Side-chain swaps in a nanobody against DWA2

The target is WD repeat-containing protein DWA2 from Arabidopsis thaliana: MQGGSSGIGYGLKYQARCISDVKADRDHTSFLTGTLSLKEENEVHLLRLSSGGSELLCEGLFSHPNEIWDLASSPFDQRIFSTVFSTGDSYGAAIWQIPEPYGQSNSSTLECVASLDAHVGKINCVLWCPSGNSDKLISMDEQNLVFWSLDSSKKSAEVLSKESAGMRHSLSGGAWNPHDVNSVAATSESSIQFWDLRTMKKNNSIERAHVRNVDYNLKREHILVSADDESGIHLWDLRKTKFPVQELPGHTHWTWAVRCNPEYEELILSVGTDSAVNLWFASASSEHKTSESPVEASRQRVNPLLNSYTDYEDSVYGLAWSSREPWIFASLSYDGRVVIESVKPFLPRR

The starting binder is a 115-residue nanobody: QLQLVESGGGLVQAGGSLRLSCTASGRTYEMGWFRQGPGKEREFVAWISASGGSTYYADSVKGRFTISRDNAKNTLYLQMNSLKSEDTAVYYCAAEGWSYNLDYWGKGTRVTVSS

The predicted pose of the binder on its target:
Amino acid sequence: MQGGSSGIGYGLKYQARCISDVKADRDHTSFLTGTLSLKEENEVHLLRLSSGGSELLCEGLFSHPNEIWDLASSPFDQRIFSTVFSTGDSYGAAIWQIPEPYGQSNSSTLECVASLDAHVGKINCVLWCPSGNSDKLISMDEQNLVFWSLDSSKKSAEVLSKESAGMRHSLSGGAWNPHDVNSVAATSESSIQFWDLRTMKKNNSIERAHVRNVDYNLKREHILVSADDESGIHLWDLRKTKFPVQELPGHTHWTWAVRCNPEYEELILSVGTDSAVNLWFASASSEHKTSESPVEASRQRVNPLLNSYTDYEDSVYGLAWSSREPWIFASLSYDGRVVIESVKPFLPRR
Amino acid sequence: QLQLVESGGGLVQAGGSLRLSCTASGRTYEMGWFRQGPGKEREFVAWISASGGSTYYADSVKGRFTISRDNAKNTLYLQMNSLKSEDTAVYYCAAEGWSYNLDYWGKGTRVTVSS
């Protein structure tokens, strides 16, 4: 019995809300995280899982001038990442560069590559184009989307287009479709909106209140998973969005985030304000919902929850799979505790 | 719109106790208490995480005040013990709402500590 509370821990000294996989690090399983200290100068930590997998090492410690509410590593450059941060009564966003040498216990000053200054409203997320033309970004405030082209070598970000989501919407985040780089899902208080970046127009939506987070399945090109504050986790077939194809209970309090596994298409992680991380087995397909056998009916009654990680003292807000080692995930609770876990015991047989 | 309604304020003698409540009309994540004394700027008093797992206090109230919450009732509490005259203030409830910033404030409840 080797499961339970054997995760690898790392402590930030302050409150924290965000953690990101450093996908561009081909040599190590690495994560970036940042603090949300109300009274102290804030920090970004670059964390590397040791080669034996037994500890999480701080390979970079950088000052950040403001409280960090969201953070995303560039998928194309391990030294480049975005932050969304407080500026008093509002939120801003910037692109930063980790100085050389990367990943060697660096604590030099971060360089600001660009400020994302095209917003009047409070910026709440930055999304990186996941493939192909990797210098593209979306930033969102409650009412607007801004599409950017980043040139890190010239330290500039230029607006390609900007569009309003409408007066009623409070946009809160989104995800870039890995199967169609021209498509972005945006979450709001009232809906999930699907935007075509070629036209900057909404071309579909799913009406659902308080969707906090969405993620695309990397292996099932039409499957989107959503987390909302009222009813947990839903899987959607984007070809027919009237009803979800599967519902998962989520958490005993609010579900904050949901993440599809990058390699194992049935695995979904969720985190919540009930201080838990839940691992789900989801086999959603509209063709798969029909069950005519006793074996199939019995399996529908089996709890889709594979495991619940509950060794946390506060709400879990941060969640990232490792793309390099897709059976590894990092979680982050509000008290600044980072935990690394392996889901190898639960991997599906293929 | 999220609404926050404080209650429980009043007149109390120094050394006494008082319990403030704040009821939210909807979802809240992080919550806290602030206060504004006569002729003073609003100041932080106490803060509690969304789950209730972490609490934070201003130095002036540590050991005397206890923040807590009941998420089933959407209610935040402040237990104030060993009250001092300098605790006299209007106490405000504040909450992080959907857009995760401190946009929501109650109208306040007055606490007067007399000797």
């Amino acid at each position: 019995m080797q499961g339970g509370s054997s995760g690898i821990g790392y402590g930030l000294k302050y409150q924290a809300r965000c953690i990101s996989d450093v996908k561009a690090d081909r040599d190590h399983t690495s994560f970036l995280t940042g603090t949300l200290s109300l009274k102290e100068e804030n920090e970004v930590h670059l964390l590397r899982l040791s080669s034996g997998g037994s500890e999480l090492l701080c390979e970079g410690l950088f000052s950040h001038p403001n409280e960090i509410w969201d953070l995303a590593s560039s998928p194309f450059d391990q030294r480049i990442f975005s932050t969304v941060f407080s500026t008093g009564d509002s939120y801003g966003a910037a692109i930063w560069q980790i100085p050389e040498p990367y990943g060697q216990s660096n604590s030099s000053t971060l360089e600001c590559v660009a400020s994302l200054d095209a917003h009047v409203g409070k910026i709440n997320c930055v999304l990186w184009c996941p493939s192909g033309n990797s210098d593209k970004l979306i930033s969102m405030d409650e009412q607007n989307l801004v599409f950017w082209s980043l040139d890190s070598s010239k330290k500039s970000a230029e607006v390609l287009s900007k569009e309003s989501a409408g007066m009623r919407h409070s946009l809160s985040g989104g995800a870039w479709n890995p199967h169609d780089v021209n498509s972005v899902a945006a979450t709001s208080e009232s809906s999930i909106q699907f935007w075509d970046l070629r036209t900057m127009k909404k071309n579909n939506s799913i009406e659902r209140a308080h969707v906090r987070n969405v993620d695309y399945n990397l292996k099932r090109e039409h499957i989107l998973v959503s987390a909302d504050d009222e009813s947990g986790i839903h899987l959607w077939d984007l070809r027919k969005t009237k009803f979800p194809v599967q519902e998962l209970p989520g958490h005993t309090h609010w579900t904050w985030a949901v993440r599809c596994n990058p390699e194992y298409e049935e695995l979904i992680l969720s985190v919540g304000t009930d201080s838990a991380v839940n691992l789900w087995f989801a086999s959603a397909s509209s063709e798969h919902k029909t069950s005519e056998s006793p074996v199939e009916a019995s399996r529908q009654r089996v709890n889709p929850l594979l495991n619940s990680y509950t060794d946390y003292e506060d709400s879990v807000y941060g969640l990232a799979w490792s793309s390099r080692e897709p059976w590894i995930f990092a979680s982050l609770s509000y008290d600044g505790r980072v935990v690394i876990e392996s889901v190898k015991p639960f991997l599906p047989r293929r | 719109q999220l609404q926050l309604v404080e209650s429980g304020g009043g007149l109390v003698q120094a050394g006494g106790s008082l319990r403030l409540s704040c009821t939210a009309s909807g979802r809240t994540y992080e919550m806290g208490w602030f206060r504004q004394g006569p002729g003073k700027e609003r100041e932080f008093v106490a803060w509690i995480s969304a789950s209730g797992g972490s609490t934070y206090y201003a130095d002036s109230v540590k050991g005397r005040f206890t923040i807590s919450r009941d998420n089933a009732k959407n209610t935040l509490y402040l237990q104030m013990n060993s009250l001092k005259s300098e605790d006299t203030a209007v106490y405000y409830c504040a909450a992080e709402g959907w857009s995760y910033n401190l946009d929501y404030w109650g109208k306040g409840t007055r606490v007067t500590v007399s000797s």

The target site combines aromatic side chains (Trp69, Trp254, Trp256, Tyr317, Tyr334) with acidic ones (Glu142, Asp229, Glu230, Asp314) and basic ones (Arg17, Lys122, Arg212). All structures and effects on binding here are a model's estimates, plausible perhaps, but unmeasured.

Numbering runs sequentially along each chain, not by an antibody scheme. Each mutant is made from and compared with the baseline, the best design so far. The first baseline is the starting binder, which cannot be placed reliably on the target.

1. If S49N+N101G were made, would predicted binding suffer? Prediction: No, it would improve. The binder now takes a defined position, with Asn49 hydrogen bonding to target Asp314 and Gly101 just brushing target Trp69 and Lys122. The new bond may help, as may glycine's small size, but their effects cannot be separated. Both swaps enter the baseline.

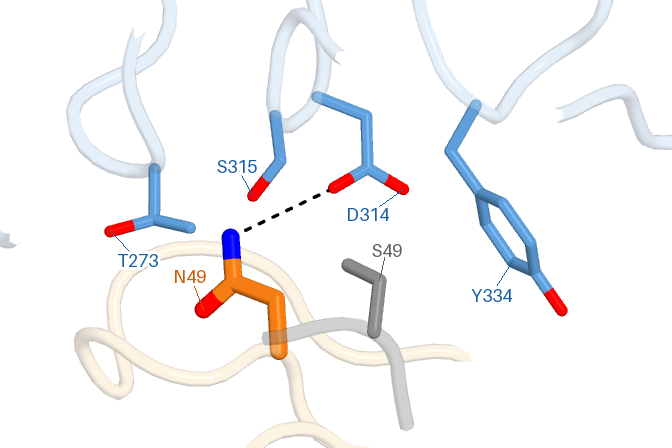
S49N near target Thr273, Asp314, Ser315 and Tyr334, with the old side chain gray, the new one orange and target residues blue. Only one of the repeated predictions is pictured each time, with dashes for its possible hydrogen bonds; the text counts only contacts that most of the models share.

2. Does R27Q+G101N give better computed affinity than the baseline has? Prediction: No, far poorer affinity, with no dependable placement. In the baseline, binder Arg27 forms salt bridges with target Asp229 and Glu230 and rests against His210 and Trp254. Neutral glutamine cannot keep those bridges, but restoring binder Asn101 could also be responsible.

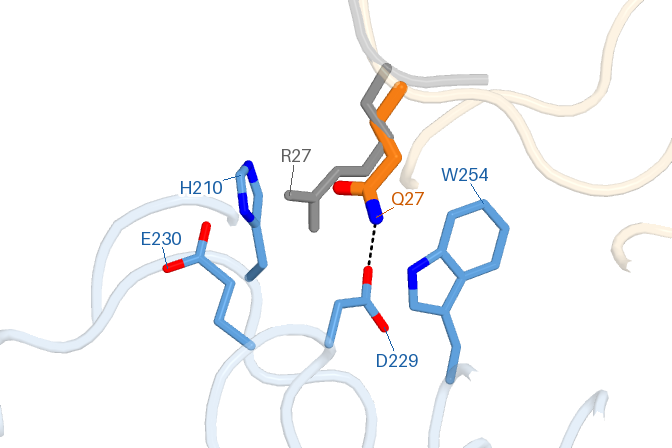
R27Q beside target His210, Asp229, Glu230 and Trp254.

3. Which label fits the modelled binding of S99E: gain, loss or neutral? Prediction: Loss, and a large one. Binder Ser99 hydrogen bonds to target Glu142, while the mutant has no clear binding position. Replacing a small hydrogen-bond donor with a longer, negative side chain probably sets two acids against each other.

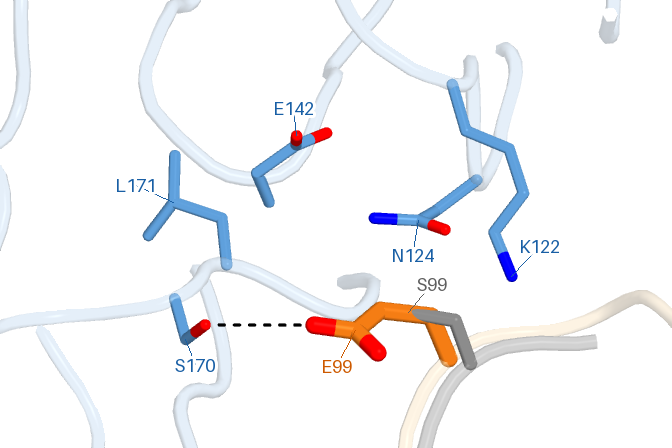
S99E beside target Lys122, Asn124, Glu142 and Ser170.

4. Relative to the baseline, is E30K+G101N expected to bind more tightly or more loosely? Prediction: Far more loosely. Binder Glu30 lies against target Tyr317 and hydrogen bonds to it, whereas the mutant's placement is too uncertain to assign contacts. The charge reversal may hurt, but Asn101 again shares the suspicion.

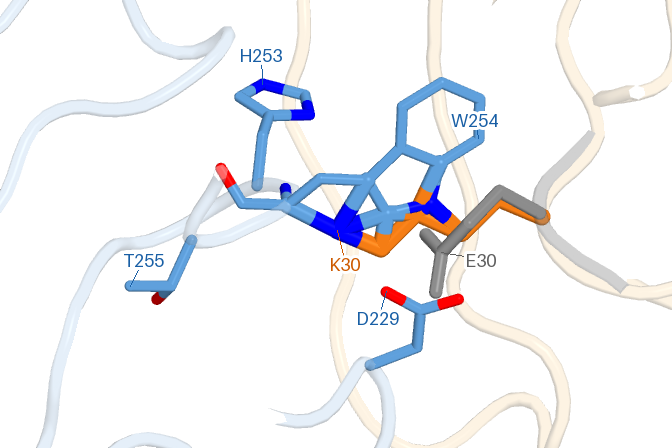
E30K, with the old binder laid onto the new pose, near target Asp229, His253, Trp254 and Thr255.

5. If E30M went into the binder, would the modelled complex be more or less stable? Prediction: About equally stable. Methionine trades the bond to target Tyr317 for packing against Arg17, Trp69 and Tyr334. Binder Phe44 and Trp47 reach target Leu38, while contacts with target His210, His253 and Thr273 drop away. New packing seems to offset the losses. The baseline keeps Glu30.

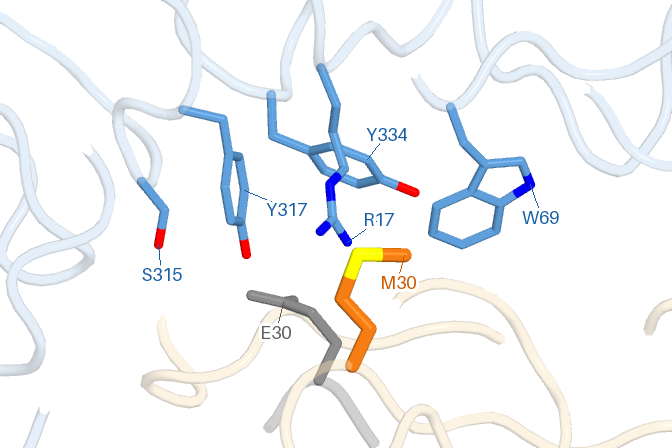
E30M among target Arg17, Trp69, Tyr317 and Tyr334.

6. A quick check on E96I+G101N: gain, loss or wash? Prediction: A large loss, leaving no trustworthy pose. Binder Glu96 forms a salt bridge with target Arg17, which isoleucine cannot do. However, all three mutants that restore Asn101 fare alike, so losing Gly101 may be the common cause. None tests that swap alone.

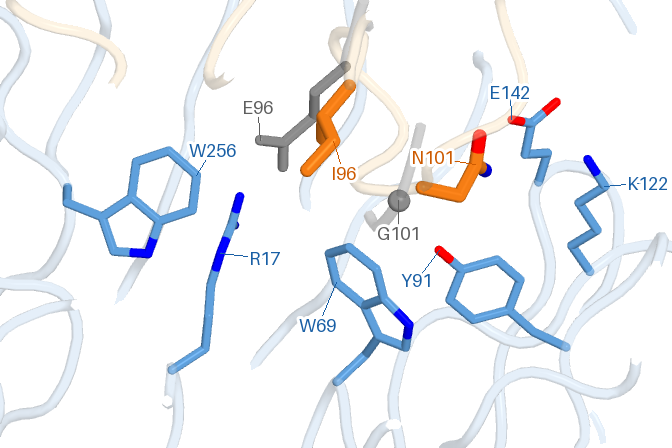
E96I+G101N near target Arg17, Trp69, Lys122 and Trp256.

7. If W47R were made, would predicted binding suffer? Prediction: No, it would improve. Binder Trp47 only grazes target Tyr334. Arginine lies against that ring and forms a salt bridge with target Asp314, so its reach and positive charge appear to suit this acidic loop. Binder Glu30 also gains contact with target Tyr334, and binder Phe44 with target Leu38. W47R joins the baseline.

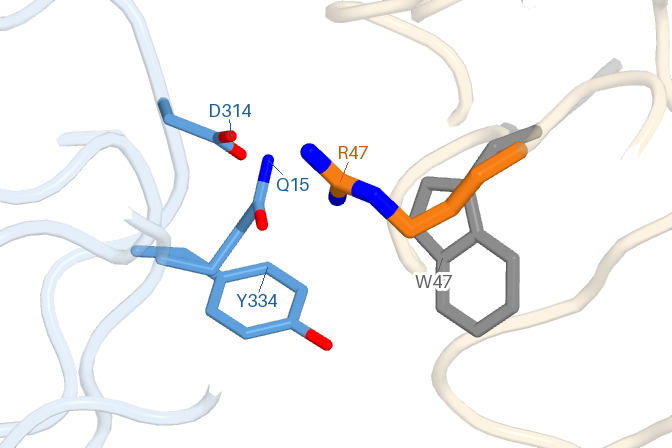
W47R beside target Gln15, Asp314 and Tyr334.

8. Does A50L give better computed affinity than the baseline has? Prediction: No, poorer affinity. Binder Ala50 touches target Thr273, and leucine adds target His253 and Trp254. Although some other contacts form too, binder Arg27, Glu30 and Arg47 lose their packing against target His210, Tyr317 and Tyr334, respectively. The extra bulk may shift the binder on the site.

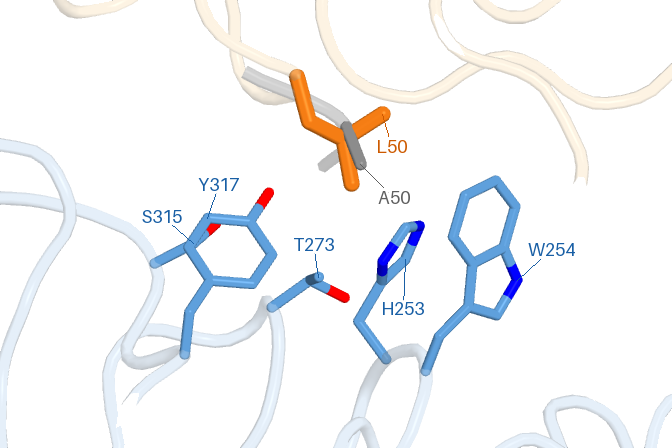
A50L near target His253, Trp254, Thr273 and Tyr317.

9. Is A50Q best labelled gain, loss or neutral for modelled binding? Prediction: Loss, by a wide margin. Glutamine leaves target Thr273 to touch and hydrogen bond with His253. Other contacts rearrange: target Ser315 bonds to binder Glu30 instead of Asn49, and Glu30 parts from target Tyr334. A long polar side chain seems to unsettle its neighbours, despite the new bonds.

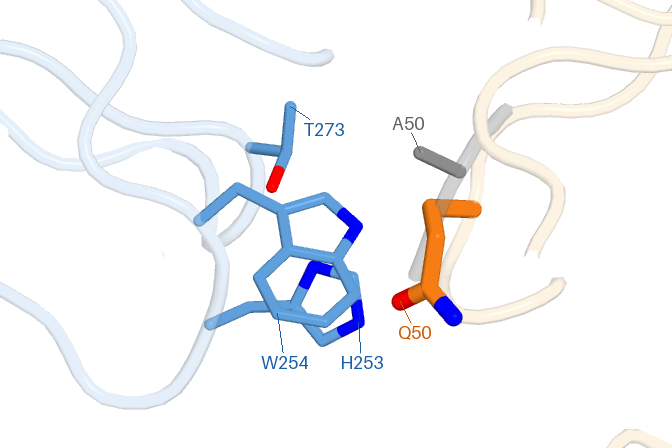
A50Q beside target His253, Trp254 and Thr273.

10. Relative to the baseline, is Y100H expected to be a tighter or a looser binder? Prediction: Neither; affinity roughly matches. Histidine gives up tyrosine's contact with target Trp256 but keeps the packing against Trp69, and its backbone still bonds to target Lys122. A smaller ring apparently does enough here. The baseline keeps Tyr100.

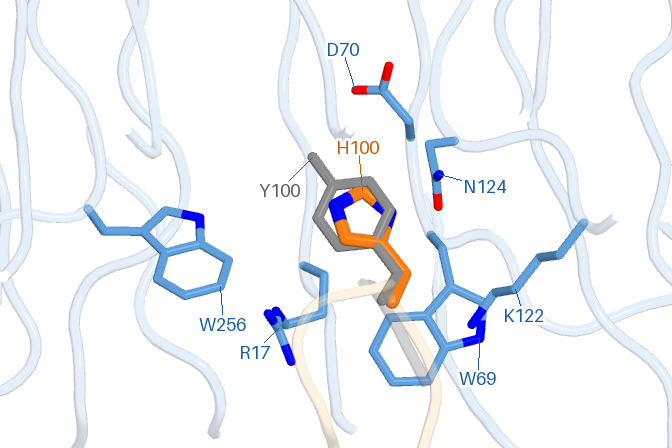
Y100H among target Trp69, Lys122, Asn124 and Trp256.

11. If A50P went into the binder, would the modelled complex be more or less stable? Prediction: Far more stable. Proline keeps alanine's contact with target Thr273 and adds Trp254. Binder Asn49 and Tyr56 gain hydrogen bonds to the target backbone at Thr273 and Glu313, respectively, though binder Tyr29 loses one to target Arg212. Leucine also reaches Trp254, so the likelier explanation is proline's compact ring and its restraint of the binder backbone. A50P joins the baseline.

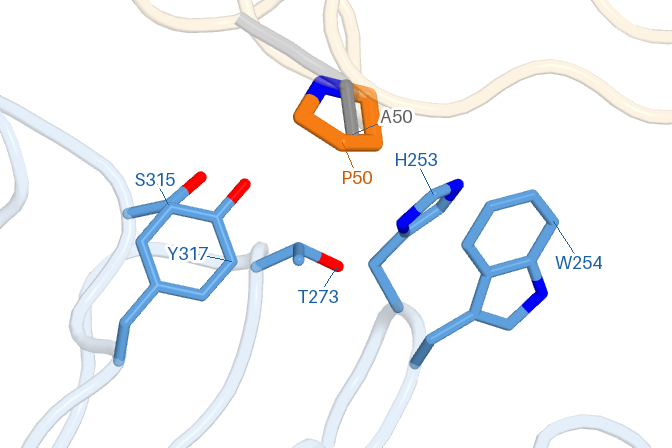
A50P near target His253, Trp254, Thr273 and Ser315.

12. A quick check on Y100W: gain, loss or wash? Prediction: Wash. Tryptophan retains most of tyrosine's contacts, extends to target Ser86 and Tyr91, and hydrogen bonds to target Asn124. Meanwhile, binder Tyr56 lets go of target Glu313 and Asp314, which may cancel any benefit from the larger ring. Tyr100 stays.

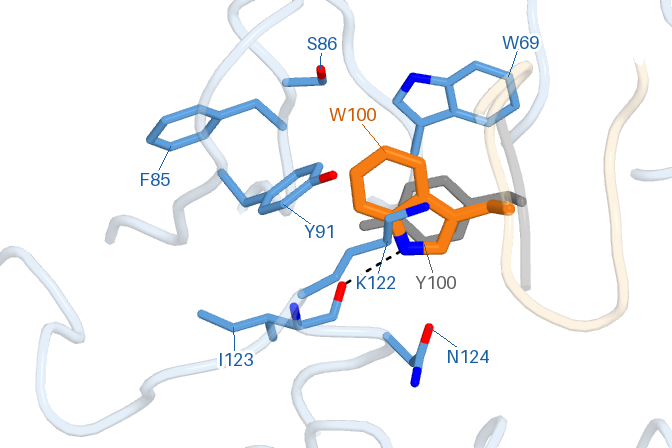
Y100W among target Trp69, Ser86, Tyr91, Lys122 and Asn124.

13. If T28G were made, would predicted binding suffer? Prediction: No, it would hold about steady. Threonine and glycine both merely skim target Trp254, suggesting that this side chain contributes little. Binder Tyr56 again loses target Glu313 and Asp314, here with no new contacts in return, so that loss may matter little after all. Thr28 stays.

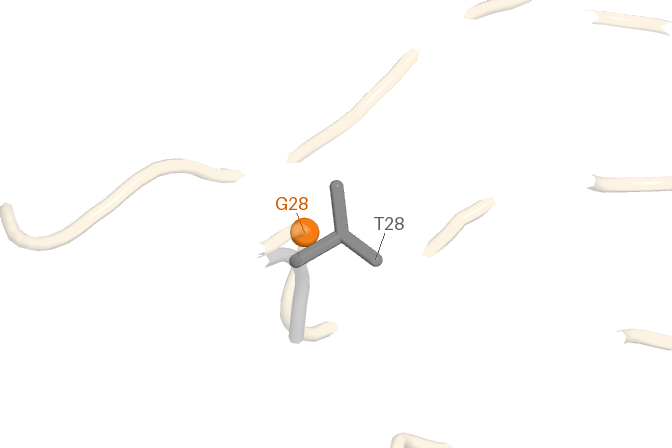
T28G, with no target residue close enough to be drawn.

14. Does P50N give better computed affinity than the baseline has? Prediction: No, far poorer affinity. Asparagine still touches target Trp254 but leaves Thr273. It hydrogen bonds to target Tyr317, while binder Glu30 loses its own bond to that residue. This exchange probably does little to replace proline's rigidity and nonpolar fit. Pro50 stays.

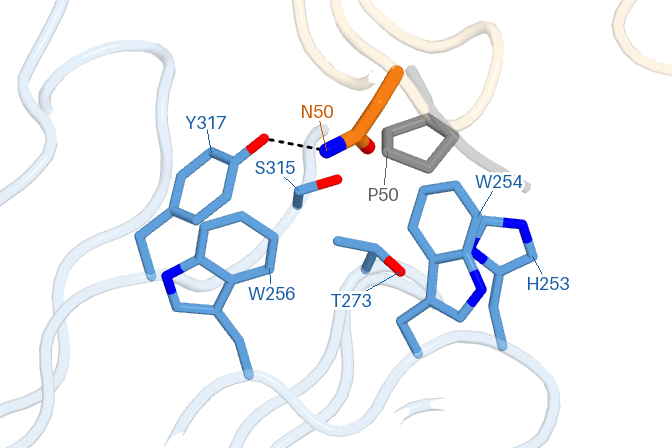
P50N near target Trp254, Thr273, Ser315 and Tyr317.

The best design overall carries W47R+S49N+A50P+N101G and is predicted to bind far better than the start, with a confidently modelled interface: QLQLVESGGGLVQAGGSLRLSCTASGRTYEMGWFRQGPGKEREFVARINPSGGSTYYADSVKGRFTISRDNAKNTLYLQMNSLKSEDTAVYYCAAEGWSYGLDYWGKGTRVTVSS

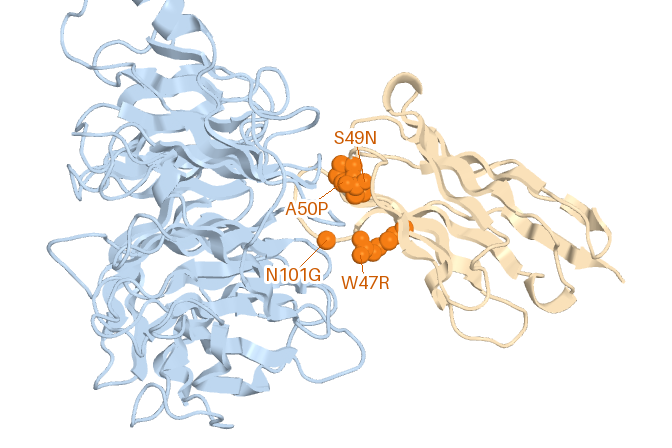
The final complex, with the target pale blue, the binder pale orange and the side chains that differ from the start as orange spheres.

What does DWA2 want from a binder? The predictions favor matched charges: binder Arg27 with target Asp229 and Glu230, binder Arg47 with target Asp314, and binder Glu96 and Asp103 with target Arg17 and Lys122, respectively. Of these, only Arg47 is supported by a lone swap. Aromatic rings supply much of the modelled packing, with binder Tyr29 against target Trp254 and Trp256, binder Trp98 along target His210 to Arg212, and binder Tyr100 against target Trp69. Histidine or tryptophan serves about as well at 100, as do methionine at 30 and glycine at 28.

At binder position 50, the predictions favor a compact nonpolar residue, proline above all, over leucine, glutamine or asparagine. They favor keeping a small hydrogen-bond donor at 99 and avoiding glutamate there, opposite target Glu142. They also favor binder Asn49, which finally bonds to target Thr273 and Ser315, together with Gly101, although neither swap is tested alone.